Mutating a minibinder against a Streptomyces Ig-like domain-containing protein

The binder covered a surface of strands and adjoining loops on an Ig-like domain-containing protein from Streptomyces. There, a leucine and a methionine offered a nonpolar patch among arginines, aspartates and serines. Nothing here came from measurement: every structure and every effect on binding was predicted.

The target, possibly one domain of the full protein: MVLLLAAALLAWQQLPSAELAVTEVTVTVHPDELGCDGTAEVIAVVLTNGAAGSLRYRWLRSDGTDSGELRERVRAGQREVRLPLLWRFHGTGTHRARAMLDLEPGRRSASTTFTYRCR

The starting minibinder, 77 residues long: DEEELLFSFFPADFFNASENESSEESFYRFMKQYEKYLKKNGKKSKKLAEQFERKYQNFQRFLEFEKEFEEEERRRQ

Predicted starting complex, target first:
């Protein structure tokens, strides 16, 4: 009995800690066509391996704006994280906008595009 | 206000490009329009210069990241 419990404790002490890992990243936007003075909601859905940790990420945008480095805590057992970008537009004109996600760990990336149209 | 000055970095016609214009072509037009703005308005707001430099660096990072992303997408095929 005691030897089996000691062996189990030693085995657990010898296991490497699970590290947070990203298994999939998908980025979507709503709406895909944005009207005057509107706000696009860009959502990254990040699937993980269930380990606890922090996601570090940055949104890079086609108009030369940048979110800076952001962090999102991931709890043990959590396998899905949603990372939002709210992107407001003003003025008249039409252009194609692109948002790209740069995500750690694992140097994962994803992107989406949408159109702003205000005549 | 300084936000109005930053908005003038992106004049309305910057975004009237055709849908076929690349991100690099759009940025080049932006740079030329910003240069005209500076010649006309002259200056020297240290804050404005810092905001422009940050936006320039952000856009260069965006272009490099876009290039790498598109190369990686090609490899998956």
């Amino acid at each position: 009995m005691v030897l089996l419990l000691a062996a189990a404790l030693l085995a657990w002490q010898q296991l490497p800690s699970a590290e947070l890992a990203v298994t999939e990243v998908t980025v979507t936007v709503h709406p895909d066509e944005l009207g005057c003075d509107g706000t696009a909601e860009v959502i990254a859905v990040v699937l993980t391996n269930g380990a606890a940790g922090s996601l570090r990420y940055r949104w890079l945008r086609s108009d030369g704006t940048d979110s800076g480095e952001l962090r999102e805590r991931v709890r043990a057992g959590q396998r899905e994280v949603r990372l939002p970008l709210l992107w407001r537009f003003h003025g008249t004109g039409t252009h194609r906008a692109r948002a790209m996600l740069d995500l750690e760990p694992g140097r994962r990336s994803a992107s989406t595009t949408f159109t702003y149209r205000c005549r | 206000d300084e936000e109005e000055l930053l908005f003038s970095f992106f004049p309305a016609d910057f975004f009237n490009a055709s849908e076929n214009e690349s991100s690099e072509e759009s940025f080049y037009r932006f740079m030329k329009q910003y240069e005209k703005y500076l010649k006309k308005n002259g200056k020297k707001s240290k804050k404005l210069a810092e905001q422009f430099e940050r936006k320039y660096q952000n856009f260069q990072r965006f272009l490099e990241f876009e290039k790498e992303f598109e190369e990686e997408e090609r490899r998956r095929q």

At the start, the binder met this surface mainly through its third helix, from K55 to E70. Each trial was made on the best design so far, called the reference, and compared with it. All mutations were in the binder.

Trial 1 made N58Q in helix 3. N58 lay against target G64 and D66 and hydrogen-bonded to the G64 backbone. Against the target, the N58Q form was predicted to perform worse than the reference. It had no reliable bound pose, but glutamine's extra carbon may have pushed the amide out of position for that bond.

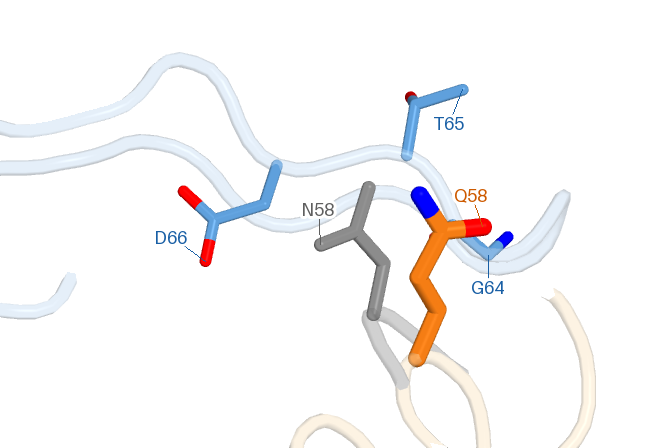
N58Q near target G64, T65 and D66, with the old side chain in gray, the new one in orange and target residues in blue. These views use one predicted model apiece and draw its polar contacts as dashes; the text counts only contacts that most of the models share.

Trial 2 made N16D+K55E. Loop residue N16 grazed target G93 and T94, while K55 in helix 3 touched target G64 and hydrogen-bonded to the backbone of target D63. With this pair on the binder, predicted binding fell far below the reference, and no pose could be trusted. Added negative charge near the target's acidic loop was a plausible cause, though neither mutation was tested alone.

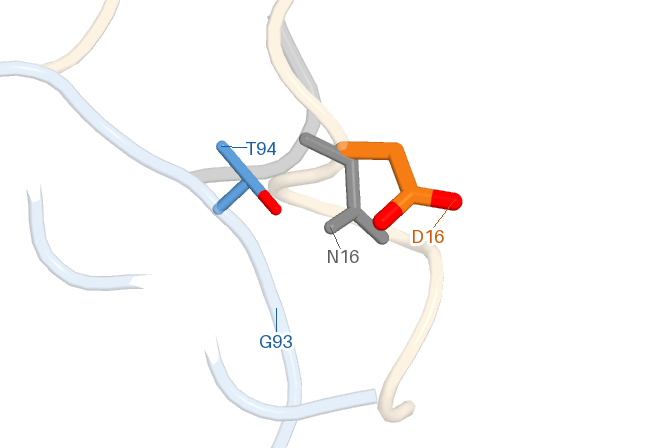
N16D near target G93 and T94, with the variant laid onto the earlier pose.

Trial 3 made F65H in helix 3, where F65 rested on target M100, L101, D102 and S109. Introducing F65H was predicted to leave binding about the same, and it was not kept. In a shifted pose, histidine touched target M100, S109, A110 and S111, hydrogen-bonding to both serines. The binder's loop gained contacts, but its R61 lost a salt bridge to target D66, so gains and losses may have cancelled.

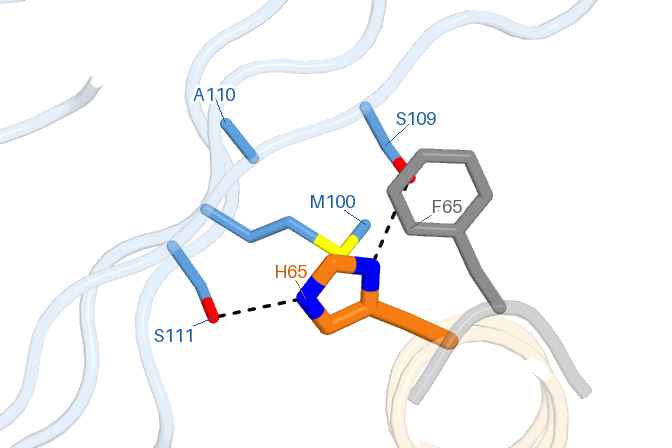
F65H near target M100, S109, A110 and S111, with the old binder laid onto the new pose.

Trial 4 made F62G in helix 3. F62 sat against target L60, R61, S62, R98 and M100. The F62G form was predicted to bind less well than the reference and could not be placed with confidence. Glycine probably left the nonpolar patch uncovered, and it also tends to loosen helices.

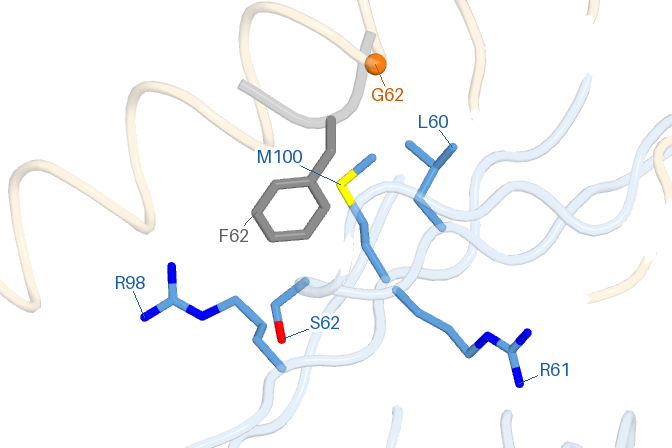
F62G near target L60, R61, S62, R98 and M100.

Trial 5 made F15P in the binder's loop, where F15 lightly touched target T94 and H95. Predicted binding went down relative to the reference. No dependable pose emerged, but proline's constrained backbone may have altered the shape of the loop.

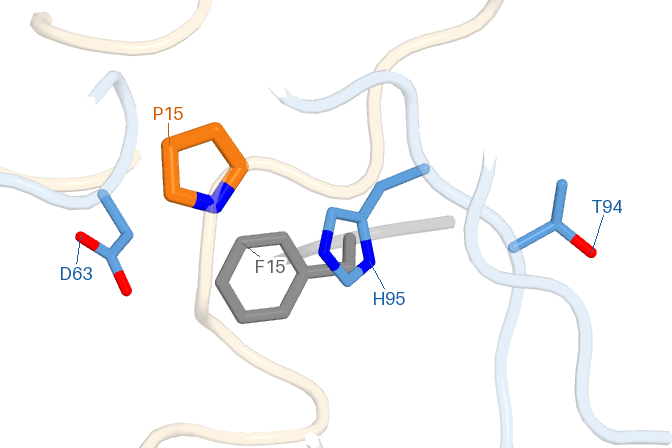
F15P near target D63, T94 and H95, with the variant laid onto the earlier pose.

Trial 6 made F15V, replacing the same ring beside target T94 and H95. Introducing valine was expected to leave binding roughly unchanged, and the reference stayed. The pose shifted, valine brushed target T92, G93 and T94, and binder F27 reached target D63. In this design, the ring at position 15 appeared dispensable.

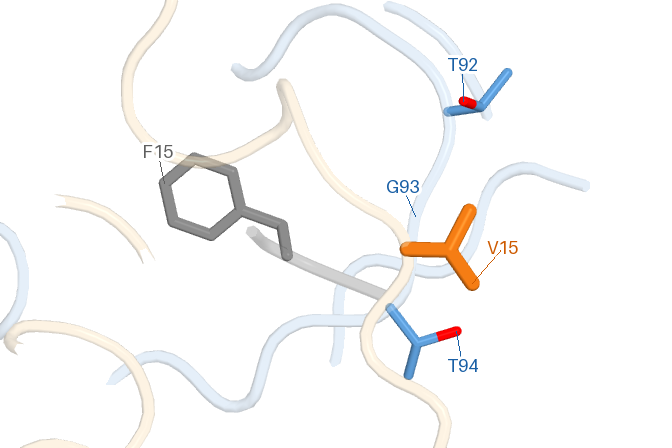
F15V near target T92, G93 and T94, with the old binder laid onto the new pose.

Trial 7 made F65L, changing the helix 3 ring that lay on target M100, L101, D102 and S109. The F65L form performed worse than the reference in the prediction, with no convincing pose. Since histidine had been tolerated, a flat ring seemed to matter more here than nonpolar character alone.

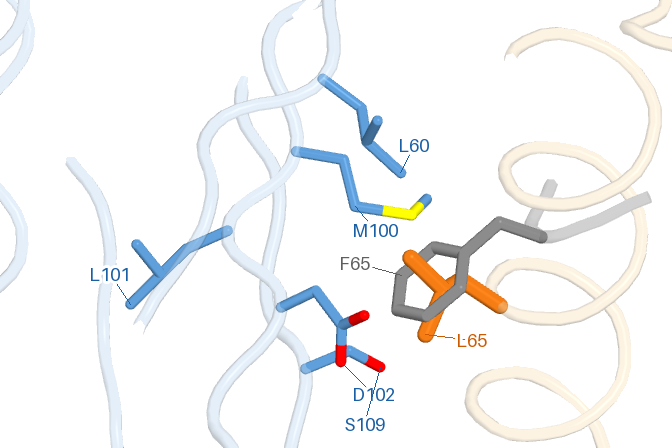
F65L near target L60, M100, L101, D102 and S109.

Trial 8 made F69L, one helical turn further on, where F69 contacted target M100, S109 and A110. With leucine there, computed binding dropped below the reference. The pose was uncertain, but leucine may have covered the strand surface less fully than the ring.

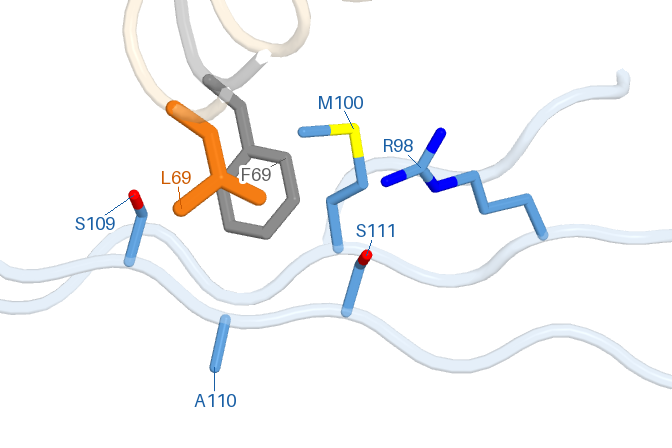
F69L near target R98, M100, S109, A110 and S111.

Trial 9 made E70Y in helix 3, where E70 formed a salt bridge with target R98. Introducing E70Y was predicted to lower binding. No reliable pose resulted; the likely cost was the charge pairing, which neutral tyrosine could not supply.

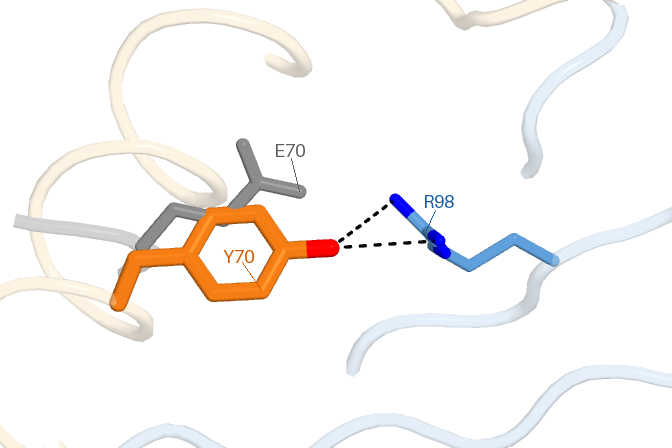
E70Y near target R98.

Trial 10 made F59Y+R61L in helix 3. F59 touched target S62 and G64, while binder R61 lay on target L60, paired with target D66 and sat near the like charge of target R58. This form was predicted to perform far worse than the reference, and its placement was unresolved. Losing the salt bridge may have outweighed any relief from repulsion, or the new hydroxyl may have fitted poorly; the trial could not separate the two.

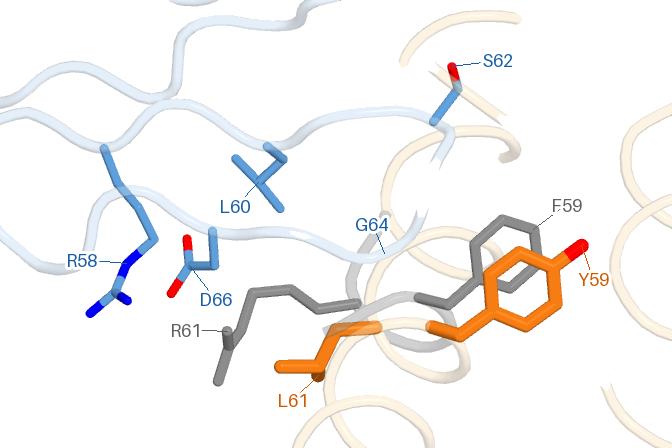
F59Y+R61L near target R58, L60, S62, G64 and D66, with the variant laid onto the earlier pose.

Trial 11 made F69I at the helix 3 position over target M100, S109 and A110. Modelled binding was down against the reference, without a trustworthy pose. Isoleucine and leucine had both fallen short, suggesting that this design needed the ring's size or flatness here.

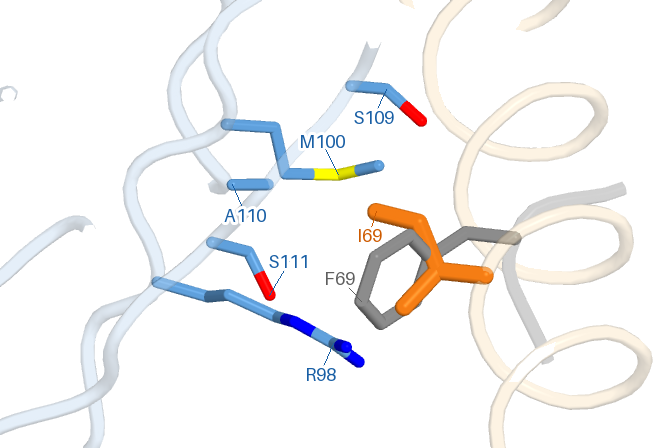
F69I near target R98, M100, S109, A110 and S111.

Trial 12 made S26L in helix 2, where serine had no consistent target contact. Introducing S26L was predicted to raise binding, and the variant became the reference. Leucine only grazed target S62, but binder E19 now reached target T94, and binder F59 reached target D63. The benefit may have been indirect, with leucine, a better helix former than serine, steadying helix 2.

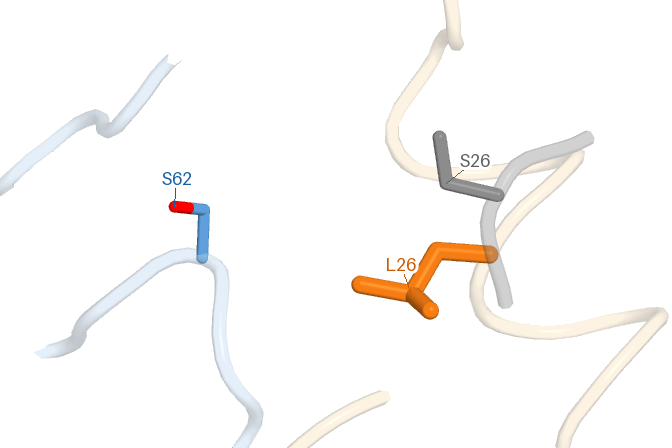
S26L near target S62.

Trial 13 added S23I, at another helix 2 serine without a lasting target contact. The S23I form was predicted to outperform the reference, and it was carried forward with S26L. Isoleucine settled against target S62 and R98. Binder E21 gained a backbone hydrogen bond to target R98, binder R54 a salt bridge to target D66, and binder N58 a contact with target L60. Binder R61 lost both its pairing with target D66 and its closeness to target R58, and binder F65 left target L101. The larger nonpolar side chain probably filled a gap and helped seat the neighboring loop.

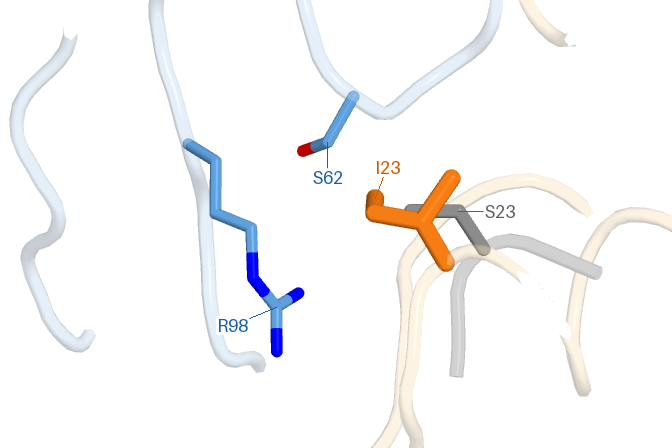
S23I near target S62 and R98.

Trial 14 made A12Y at a loop position with no regular target contact. With A12Y on the binder, predicted binding fell sharply from the reference. Tyrosine found no stable partner on the target, and binder E21 and I23 both lost their contacts with target R98. Its bulk may have displaced the loop.

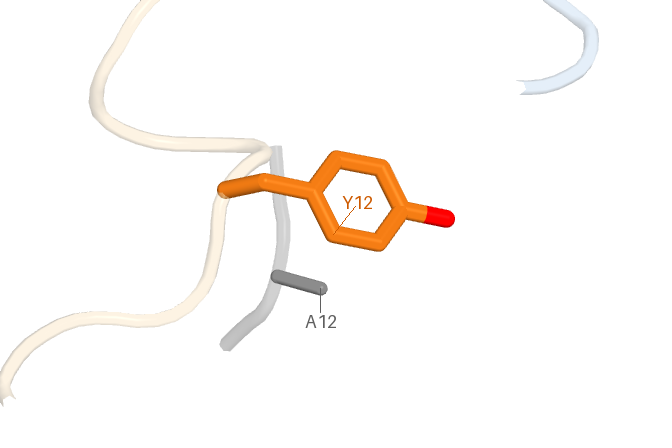
A12Y, with no target residue close enough to be drawn.

Trial 15 made F15L in the loop, where F15 now lay against target D63. Introducing F15L was predicted to lower binding greatly. Leucine still touched D63, but binder E21 lost its bond to target R98, and binder F62 lost contact with target A99. Valine had been tolerated in the starting design, so the loop may have become more sensitive in its new setting, or the two side chains may have shaped it differently.

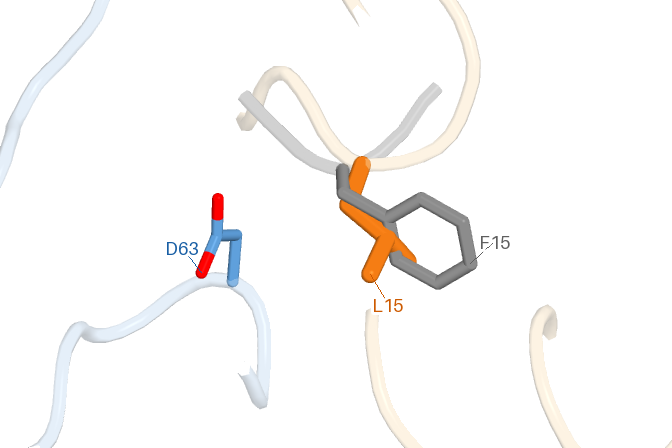
F15L near target D63.

Trial 16 made P11L at a loop proline that did not consistently touch the target. The P11L form was predicted to perform far worse than the reference. Leucine did not engage the target either, and the pose shifted. Binder N16 left target H95, while binder A17 and E21 lost their backbone hydrogen bonds to target R96 and R98, respectively. Proline's rigidity had probably held the loop in register.

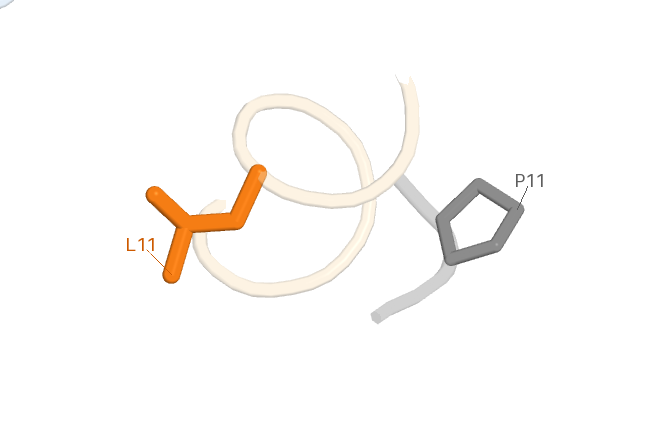
P11L, with the old binder laid onto the new pose and no target residue close enough to be drawn.

Trial 17 made S22T+F62M. Loop residue S22 skimmed target R98, and F62 in helix 3 covered target L60, R61, S62, R98, A99 and M100. With this pair, predicted binding rose above the reference, and both mutations were kept. Threonine still only skimmed R98, methionine retained all of the ring's partners except A99, and binder F59 lost contact with target D63. These contacts did not explain the gain. Flexible methionine may have fitted the patch more comfortably, but neither mutation could be credited alone.

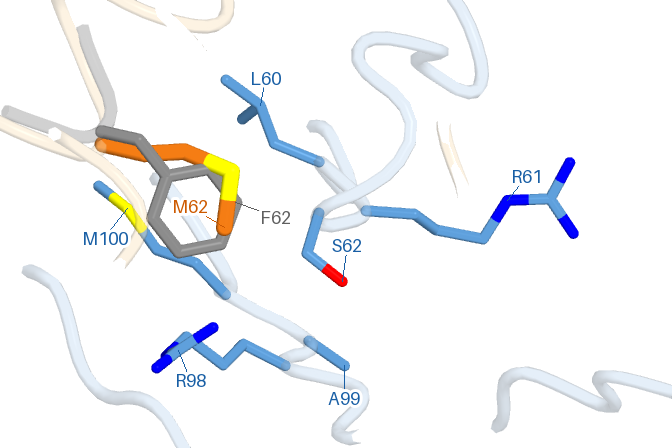
F62M near target L60, R61, S62, R98, A99 and M100.

Trial 18 made F9K in helix 1, where F9 had no persistent target contact. Introducing F9K was predicted to weaken binding greatly, and it was dropped. Lysine made no lasting contact either, so the interface offered no explanation. The phenylalanine may have supported the binder's own fold.

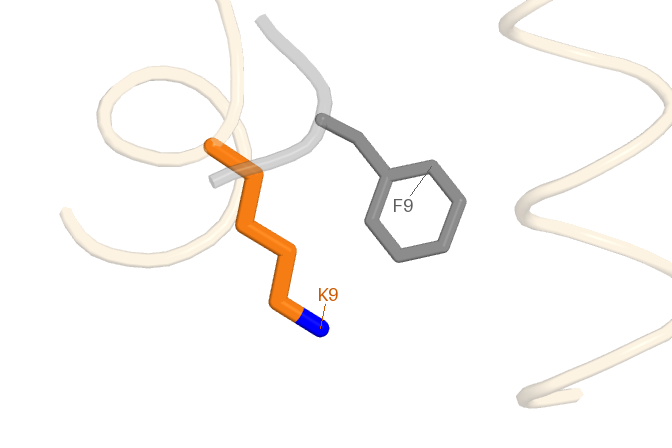
F9K, with no target residue close enough to be drawn.

The best design overall carried S22T+S23I+S26L+F62M. It was predicted to bind far better than the start, with a confidently modelled interface.

Its sequence: DEEELLFSFFPADFFNASENETIEELFYRFMKQYEKYLKKNGKKSKKLAEQFERKYQNFQRMLEFEKEFEEEERRRQ

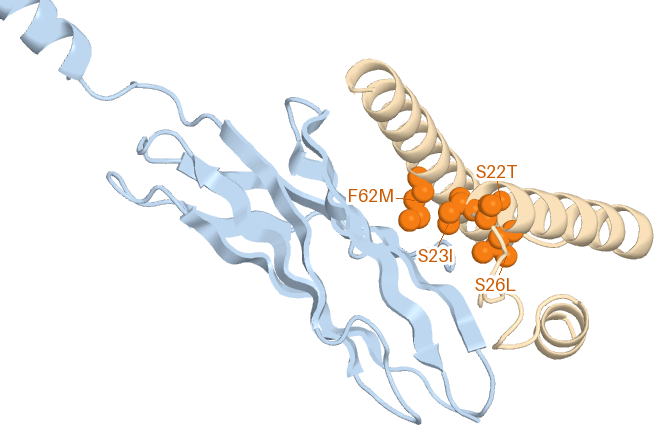
The whole final complex, with the target in pale blue, the binder in pale orange and side chains that differ from the start as orange spheres.

For this target, the predictions favored a helix covering target L60 and M100, with a sizeable nonpolar side chain at binder position 62 and a flat ring at 65. Polar partners surrounded that core in the best design: binder K55 and N58 hydrogen-bonded to the backbone of target D63 and G64, and binder R54, R61 and E66 paired with target D66, D102 and R98, respectively. Binder F69 and E70 were preferred to their replacements in the starting design, although neither was among the final contacts.

The predictions also favored nonpolar side chains at binder positions 23 and 26, and a loop that brought binder A17 and E21 into backbone hydrogen bonds with target R96 and R98, and binder E19 into a salt bridge with target R117. In the binder, they argued against glutamine at 58, glycine at 62, leucine at 65, and the pairs N16D+K55E and F59Y+R61L. They favored keeping F15 against target D63, and retaining F9, P11 and A12, which seemed to support the interface without steadily touching the target.